# Reading a nanobody interface on an HTH iclR-type domain, one mutant at a time

The target is the HTH iclR-type domain-containing protein from Microbacteriaceae, and the binder is a nanobody. Residues are numbered sequentially along each chain shown.

Target sequence: MADLSCLELQLALNTVEGVELMRALDSGPLTLSDLGRHTGVDVLPLARITRTLMGYGVLVRRQNGEYARTDISAREAVAH

Starting nanobody: QVQLQESGGGLVQAGGSLRLSCAASGSISEIVQMGWYRQAPGKQRELVAAIIIYGILLYANSVKGRFTISRDNAANTVYLQMNSLKPEDTAVYYCNVNLLRSRRSLKQYWGQGTQVTVSS

None of these nanobodies has been made or tested in a lab: the structures are computed, and so is every effect on binding.

## CDR2 and its neighbors in CDR1 and CDR3

Problem: Is G55→A/Y59→M/R104→W likely to strengthen binding over the starting design, our first parent sequence?

Solution: No, it probably weakens it, so the parent sequence stays. In CDR2, G55 has only slight contact with the target's S73, A74 and R75, while A55 sits against the target's E76. Nearby, Y59 grazes the target's D3, C6 and E76, and M59 keeps only the light touches on D3 and C6. In CDR3, R104 lies near the target's V16 and E20, and W104 settles against V16. Meanwhile, the binder's L57 loses its backbone-to-backbone hydrogen bond with the target's R75. That loss may outweigh the added contacts, but the three mutations can't be separated.

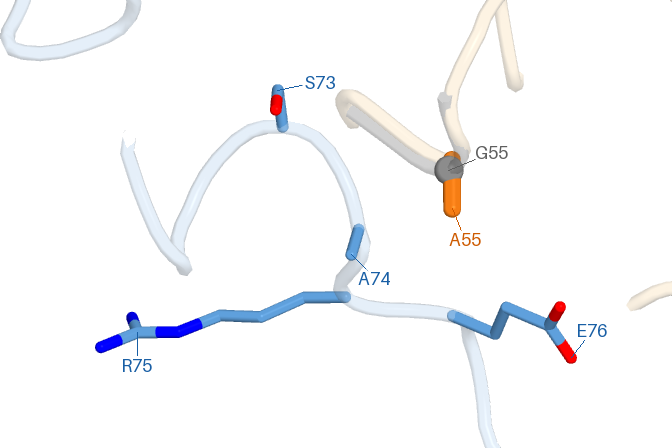
G55→A in the binder, with the old side chain in gray, the new one in orange and the target's S73, A74, R75 and E76 in blue. Each close-up shows one of several predicted models, with close polar atoms joined by dashes; a bond that most other predictions lack is treated as absent in the text.

Problem: How does E30→D/Y54→R/R104→E look for binding?

Solution: Poor; binding is predicted to deteriorate badly, and the parent sequence is kept. In the parent, E30 in CDR1 forms a salt bridge with the target's R23. Y54 in CDR2 lies against the target's M22 and R69, and its side chain hydrogen-bonds to D26, R69 and the backbone of M22. R104 makes only light contact with V16 and E20. The mutant's placement on the target is too uncertain to read new contacts from. One plausible reason is like charges: R54 would bring a positive charge toward the target's R69, and E104 a negative one toward its E20.

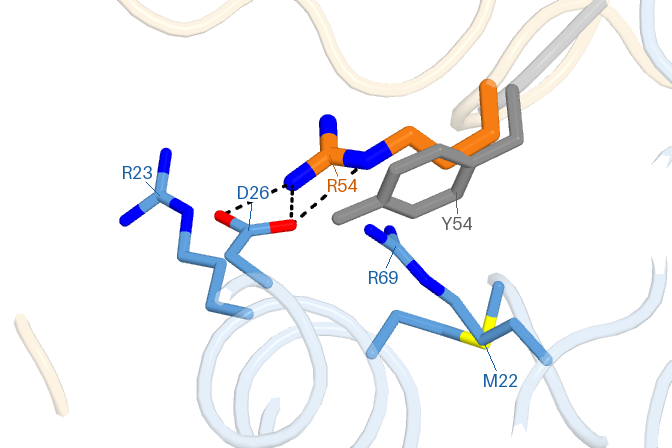
Y54→R in CDR2 of the binder, with the target's M22, R23, D26 and R69.

Problem: Weaker or stronger: the binder with Q33→S/G55→I/I56→Y?

Solution: Weaker, and by a wide margin in the prediction; the parent sequence stands. Q33 in CDR1 hydrogen-bonds to the target's Q10 and N14 and also rests against N14. In CDR2, G55 barely meets the target, while I56 fits against the greasy side chains of V58 and I72. Again the model gives no dependable position for the mutant, so its contacts can't be compared. Y56 is larger than isoleucine and carries a polar hydroxyl, which may suit that greasy spot less well, though S33 and I55 could be equally at fault.

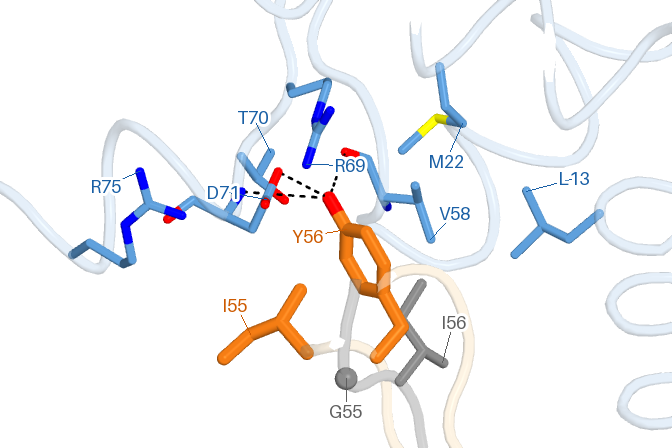
I56→Y and G55→I in the binder, with the target's L13, M22, V58, R69, T70, D71 and R75.

Problem: Is E30→Q/I53→L/G55→M likely to strengthen binding?

Solution: No, it probably weakens it greatly, and the parent sequence carries on. E30 holds its salt bridge with the target's R23, I53 in CDR2 sits among the target's L13, V19 and M22, and G55 has only faint contact. Here too the predicted pose is unreliable, so the fate of those contacts is unknown. This mutant and the previous one both replace the glycine at 55 with a bulky side chain. Crowding there is a reasonable suspicion, but not an isolated cause.

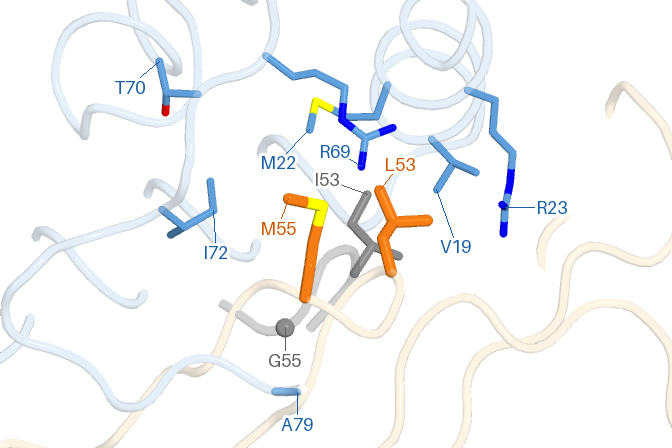
I53→L and G55→M in the binder, with the target's V19, M22, R23, R69, T70, I72 and A79.

## CDR3 against the target's N14 to E20

Problem: How does R104→H look for binding?

Solution: Unremarkable, with predicted binding about unchanged, so the parent sequence is not replaced. R104 in CDR3 has light contact with the target's V16 and E20; H104 keeps only the touch on V16. With so little contact to begin with, there was probably little to lose.

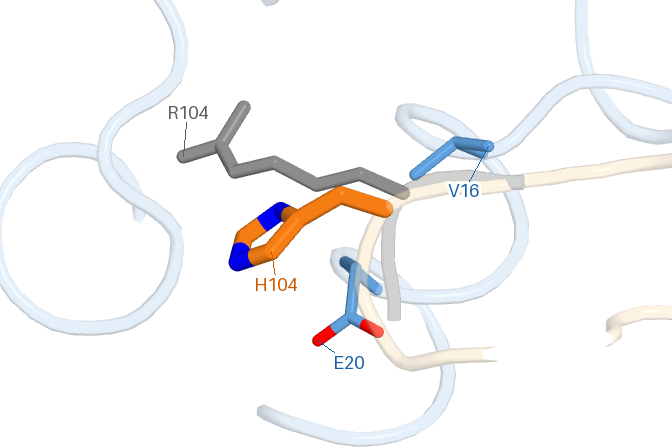
R104→H in CDR3 of the binder, near the target's V16 and E20.

Problem: Weaker or stronger: the binder with L58→V/L106→I?

Solution: Stronger, according to the prediction, and this mutant becomes the new parent sequence. In CDR2, L58 lies against the target's L9 and Q10, whereas V58 moves its contact to C6. In CDR3, L106 meets only the target's T15, while I106 touches N14, T15 and V16. Around them, the binder's L47 now reaches the target's Q10, Y59 rests on E76 and A60 on D3. The gain probably reflects this broader contact, but the two mutations came together and can't be credited separately.

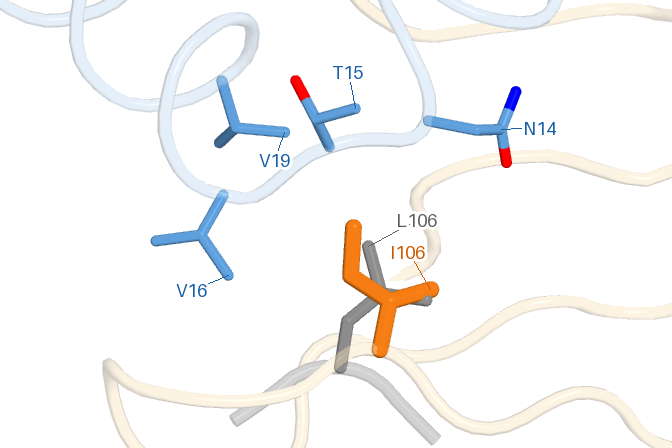
L106→I in CDR3 of the binder, with the target's N14, T15, V16 and V19.

## The greasy contacts of CDR2

Problem: Is I56→T likely to strengthen binding?

Solution: No, it probably weakens it a great deal; the parent sequence stays. I56 in CDR2 nestles against the target's V58 and I72, but T56 gives up both and contacts L13 instead. The binder's neighboring residues suffer too: Y54 loses its hydrogen bond to the target's D26, G55 its backbone-to-backbone bond with A74, and L57 its contact with A74. A new salt bridge between the binder's R104 and the target's E20 doesn't make up for this. As the only mutation, T56 is responsible, plausibly because threonine is smaller and more polar than the isoleucine this greasy spot holds.

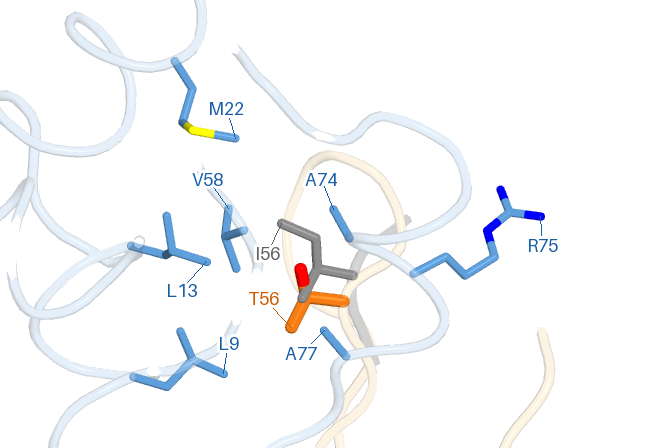
I56→T in CDR2 of the binder, with the target's L9, L13, M22, V58, A74, R75 and A77.

Problem: How does Y54→F/I56→F/I106→V look for binding?

Solution: Poor; binding is expected to deteriorate, and the parent sequence is retained. Y54 lies against the target's M22 and R69, with a side-chain hydrogen bond to D26 and a backbone one to S73. F54 gains contact with V19 and keeps M22, but loses R69 and both hydrogen bonds. F56 still meets the target's V58 and now L9 and L13, but no longer I72. In CDR3, V106 keeps N14 and T15 and drops V16. The binder's V32, L47 and I53 each lose a contact as well, while Q33 gains one with Q10. Phenylalanine has no hydroxyl to bond with D26, which may be part of the cost of this trio.

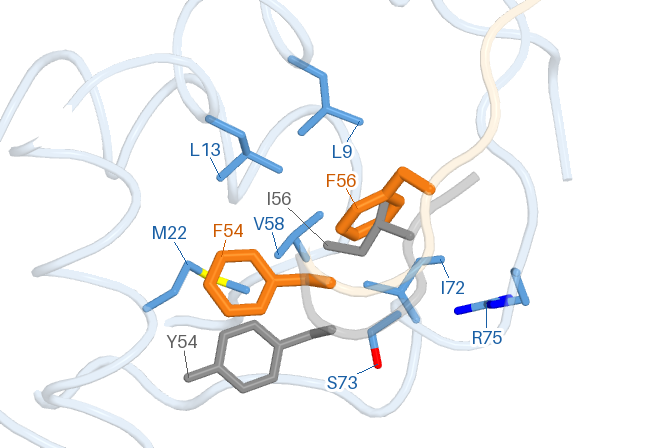
I56→F and Y54→F in the binder, with the target's L9, L13, M22, V58, I72, S73 and R75.

## Charged and small side chains around the loops

Problem: Weaker or stronger: the binder with E30→D/G55→D/L100→R?

Solution: Neither; predicted binding is about the same, and the parent sequence remains. D30 in CDR1 has no lasting contact, so the salt bridge with the target's R23 is gone. D55 in CDR2 keeps the backbone-to-backbone bond with the target's A74 and also rests against that residue. In CDR3, L100 only brushes V16, V19 and R23, while R100 forms a salt bridge with the target's E20. Elsewhere, the binder's A60 loses its contact with D3, and N61 a hydrogen bond to S5. One salt bridge lost and another gained may roughly cancel.

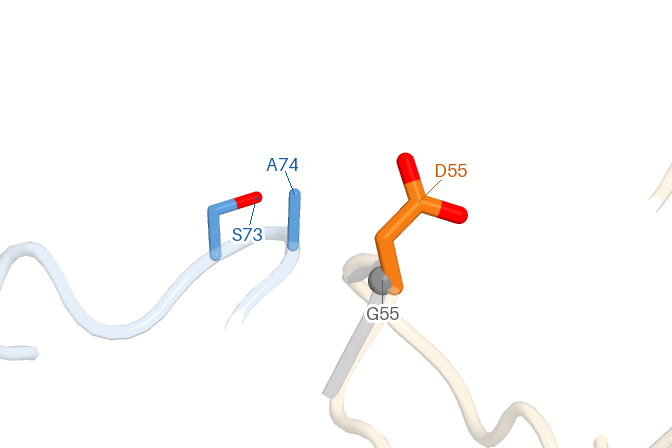
G55→D in CDR2 of the binder, with the target's S73 and A74.

Problem: Is S105→A likely to strengthen binding?

Solution: No, it's probably neutral, so the parent sequence is unchanged. S105 in CDR3 makes slight contact with the target's V16, and A105 does just the same. The serine's hydroxyl apparently does no work at this interface.

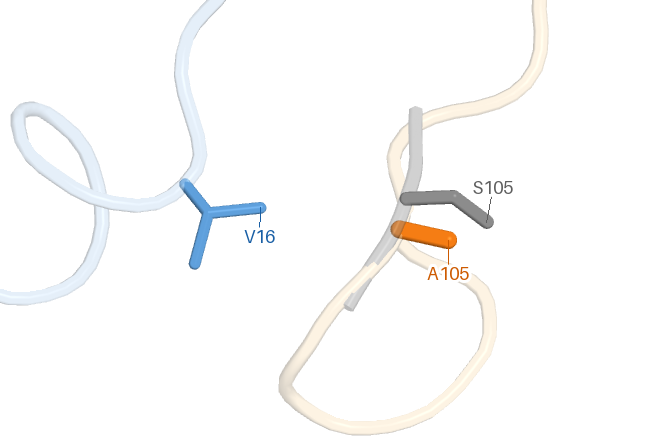
S105→A in CDR3 of the binder, beside the target's V16.

## Where CDR1 and CDR2 work side by side

Problem: How does V32→H/G55→Y look for binding?

Solution: Poor; binding is predicted to fall sharply, and the parent sequence holds. V32 in CDR1 sits against the target's N14 and V19, and G55 holds a backbone-to-backbone bond with A74. No trustworthy pose emerges for the mutant, so what replaces those contacts is unclear. Histidine is more polar than valine and may be a poorer partner for V19, but bulky Y55 is just as open to suspicion.

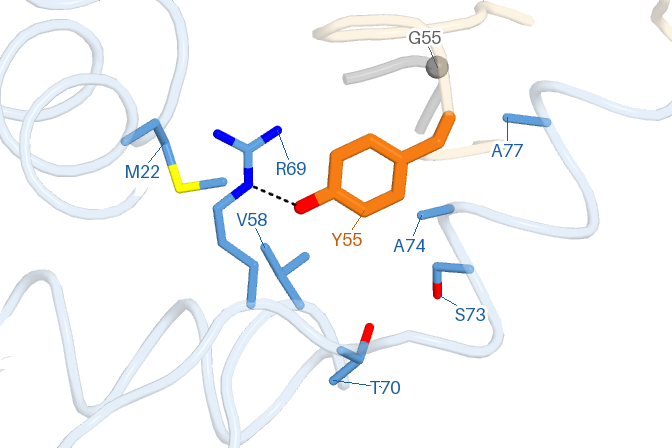
G55→Y in CDR2 of the binder, with the target's M22, V58, R69, T70, S73, A74 and A77.

Problem: Weaker or stronger: the binder with Q33→K/I56→P/L57→W?

Solution: Weaker, and heavily so in the prediction; the parent sequence persists. Q33 hydrogen-bonds to the target's Q10 and N14, and I56 covers V58 and I72. L57, also in CDR2, lies on A74 and R75 and shares backbone-to-backbone bonds with R75 and A77. The mutant can't be placed with confidence. Proline stiffens the chain, so P56 may disturb the backbone bonding next door at 57, though K33 and W57 are also candidates.

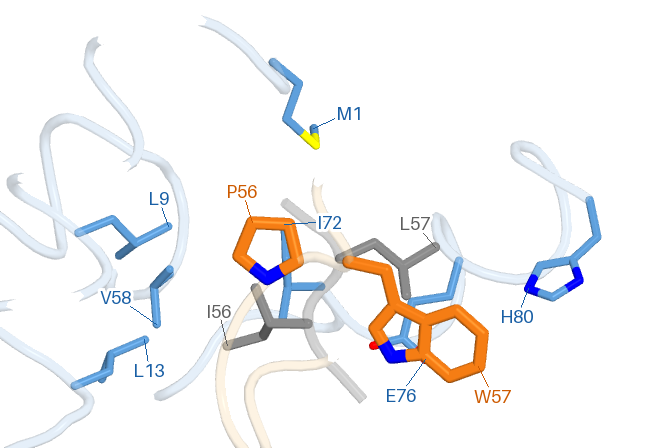
I56→P and L57→W in the binder, with the target's M1, L9, L13, V58, I72, E76 and H80.

## CDR2 against the target's first helix

Problem: Is I52→L likely to strengthen binding?

Solution: Yes, likely, and the mutant becomes the new parent sequence. I52 in CDR2 touches the target's L13; L52 keeps that contact and adds Q10. The binder's A60 loses its contact with D3, which seems a small price. This mutation stands alone, so the predicted gain belongs to it, perhaps because leucine's differently branched side chain covers more of the helix.

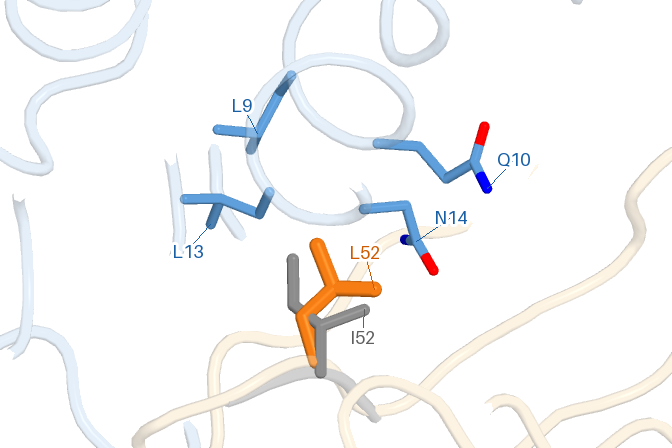
I52→L in CDR2 of the binder, with the target's L9, Q10, L13 and N14.

Problem: How does G55→D/V58→I/Y59→F look for binding?

Solution: Promising: binding is predicted to improve, and this mutant becomes the parent sequence. D55 keeps the backbone-to-backbone bond with the target's A74. I58 holds on to C6 and adds Q10, while F59 stays against E76 just as tyrosine did. Among the binder's other residues, Y37 gains a hydrogen bond to Q10, L47 a contact with L4, and N61 a backbone-to-backbone bond with D3. In exchange, Q33 no longer rests on N14, nor L52 on Q10. Isoleucine is larger than valine, which may help 58 reach further, but the credit belongs to the trio.

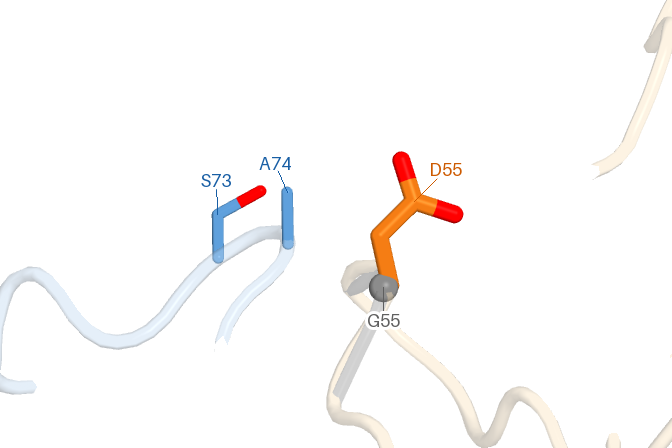
G55→D in CDR2 of the binder, with the target's S73 and A74.

## CDR1 and CDR3 along the target's helices

Problem: Weaker or stronger: the binder with E30→P?

Solution: Neither; binding is predicted to be about the same, and the parent sequence stays. P30 in CDR1 has no stable contact, so the salt bridge with the target's R23 disappears. The one between the binder's R104 and the target's E20 goes too. Losing both at no clear cost suggests that these charge pairs add little to the prediction.

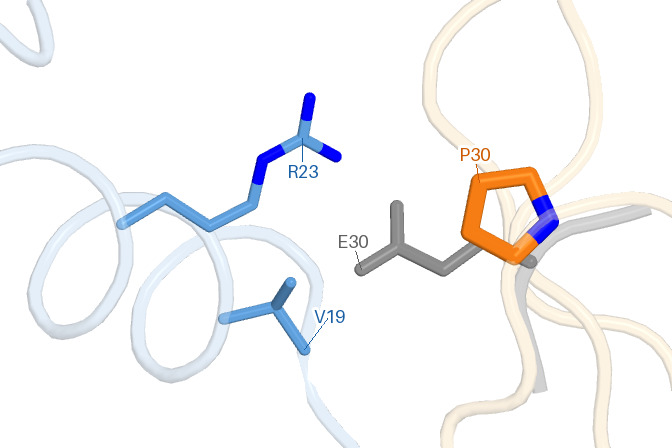
E30→P in CDR1 of the binder, with the target's V19 and R23.

Problem: Is V32→T/L52→I likely to strengthen binding?

Solution: No, it probably weakens it severely; the parent sequence is kept. V32 lies against the target's N14 and V19, while T32 trades that for a hydrogen bond to N14. I52 still touches L13, as L52 did. The binder's Y54 gains a hydrogen bond to R69, and its E46 moves away from the like-charged D3. Against that, L47 loses L4, and N61 its backbone-to-backbone bond with D3. Threonine's polarity may suit V19 poorly, but the listed contacts don't fully explain so large a drop.

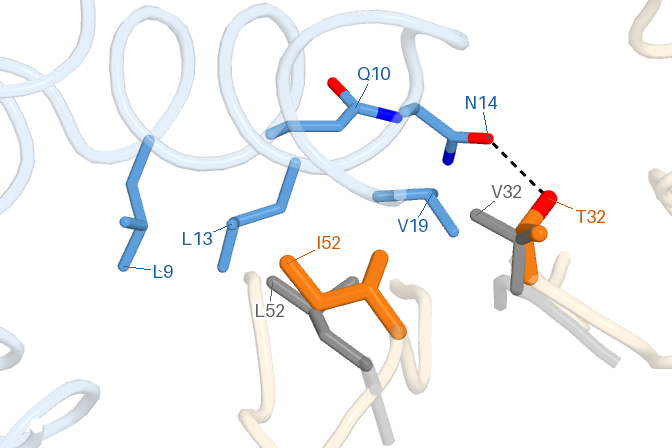
L52→I and V32→T in the binder, with the target's L9, Q10, L13, N14 and V19.

Problem: How does I106→Y look for binding?

Solution: Poor; predicted binding deteriorates, and the parent sequence survives. I106 in CDR3 rests against the target's N14 and T15, whereas Y106 keeps only N14. The binder's L100 picks up V16 and V19, but V32 loses V19 and L47 loses L4. Tyrosine's larger side chain probably fits this spot less well, nudging its neighbors out of place.

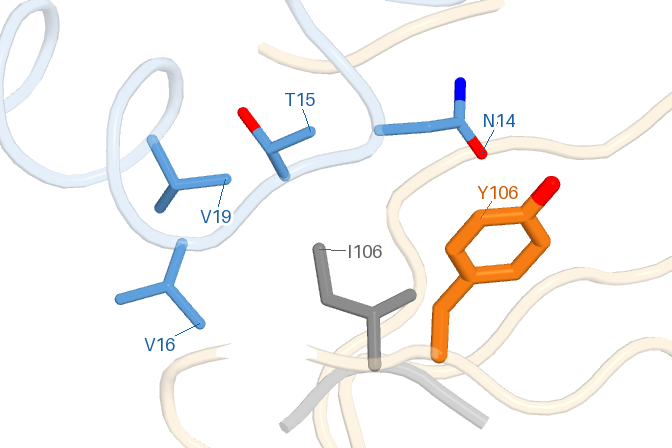
I106→Y in CDR3 of the binder, with the target's N14, T15, V16 and V19.

Problem: Weaker or stronger: the binder with F59→L/R104→L/S105→F?

Solution: Weaker, by prediction, so the parent sequence is not replaced. L59 in CDR2 gives up E76 for a backbone-to-backbone bond with the target's A79. In CDR3, L104 loses the salt bridge with E20 and most of the contact with V16, while F105 only grazes V16, as serine did. D55 gains I72 but loses its backbone bond with A74, I58 gains L9, and L47 loses L4. The binder's R103 also ends up near the target's R23, and that pairing of positive charges may contribute to the loss.

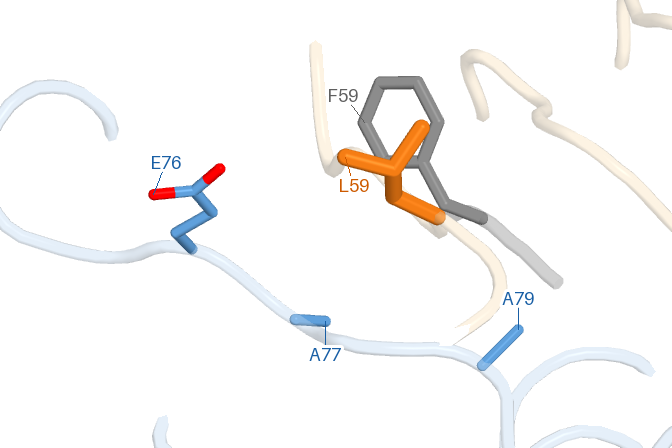
F59→L in CDR2 of the binder, with the target's E76, A77 and A79.

## The design that comes out ahead

The best design overall is the parent sequence that took on G55→D/V58→I/Y59→F. Relative to the starting nanobody it carries I52→L, G55→D, L58→I, Y59→F and L106→I, and it is predicted to bind far better.

Final nanobody: QVQLQESGGGLVQAGGSLRLSCAASGSISEIVQMGWYRQAPGKQRELVAAILIYDILIFANSVKGRFTISRDNAANTVYLQMNSLKPEDTAVYYCNVNLLRSRRSIKQYWGQGTQVTVSS

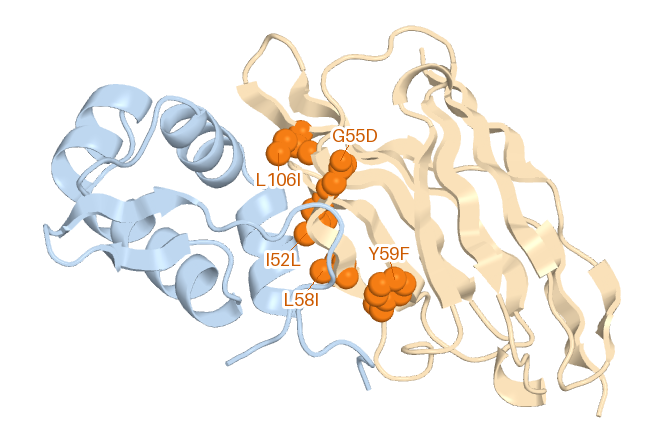
The whole final complex, with the target in pale blue, the binder in pale orange and the side chains that differ from the start as orange spheres.

## What this target wants from a binder

The predictions favor a greasy CDR2 core. Position 56 calls for isoleucine against the target's V58 and I72: threonine alone is costly, and tyrosine, phenylalanine and proline all appear in weaker mutants. Position 52 prefers leucine, facing L13. Isoleucine at 53 covers L13, V19 and M22; its only replacement, leucine, was never isolated. At 58, valine and then isoleucine arrive in improved groups.

Some positions need a more particular side chain. Tyrosine at 54 combines contact with M22 and R69 with a hydrogen bond to D26, and both replacements belong to weaker groups. Position 55 accepts glycine or aspartate, while alanine and the bulkier isoleucine, methionine and tyrosine occur only in losing combinations. Phenylalanine at 59 looks suitable beside E76, though its own effect is untested.

In CDR1, valine at 32 and glutamine at 33 look worth keeping, since every group that changes them does much worse. In CDR3, isoleucine at 106 suits N14 and T15, and tyrosine there is unfavorable. Charge matters less than it might seem: E30→P and R104→H are each about neutral alone. Even so, it is sensible to avoid placing like charges together, such as a binder arginine near the target's R23 or R69.

At the edge of CDR2, N61, S62 and K64 make polar contacts with the target's D3, S5 and E76. They were never varied, so keeping them is a cautious choice rather than a tested lesson.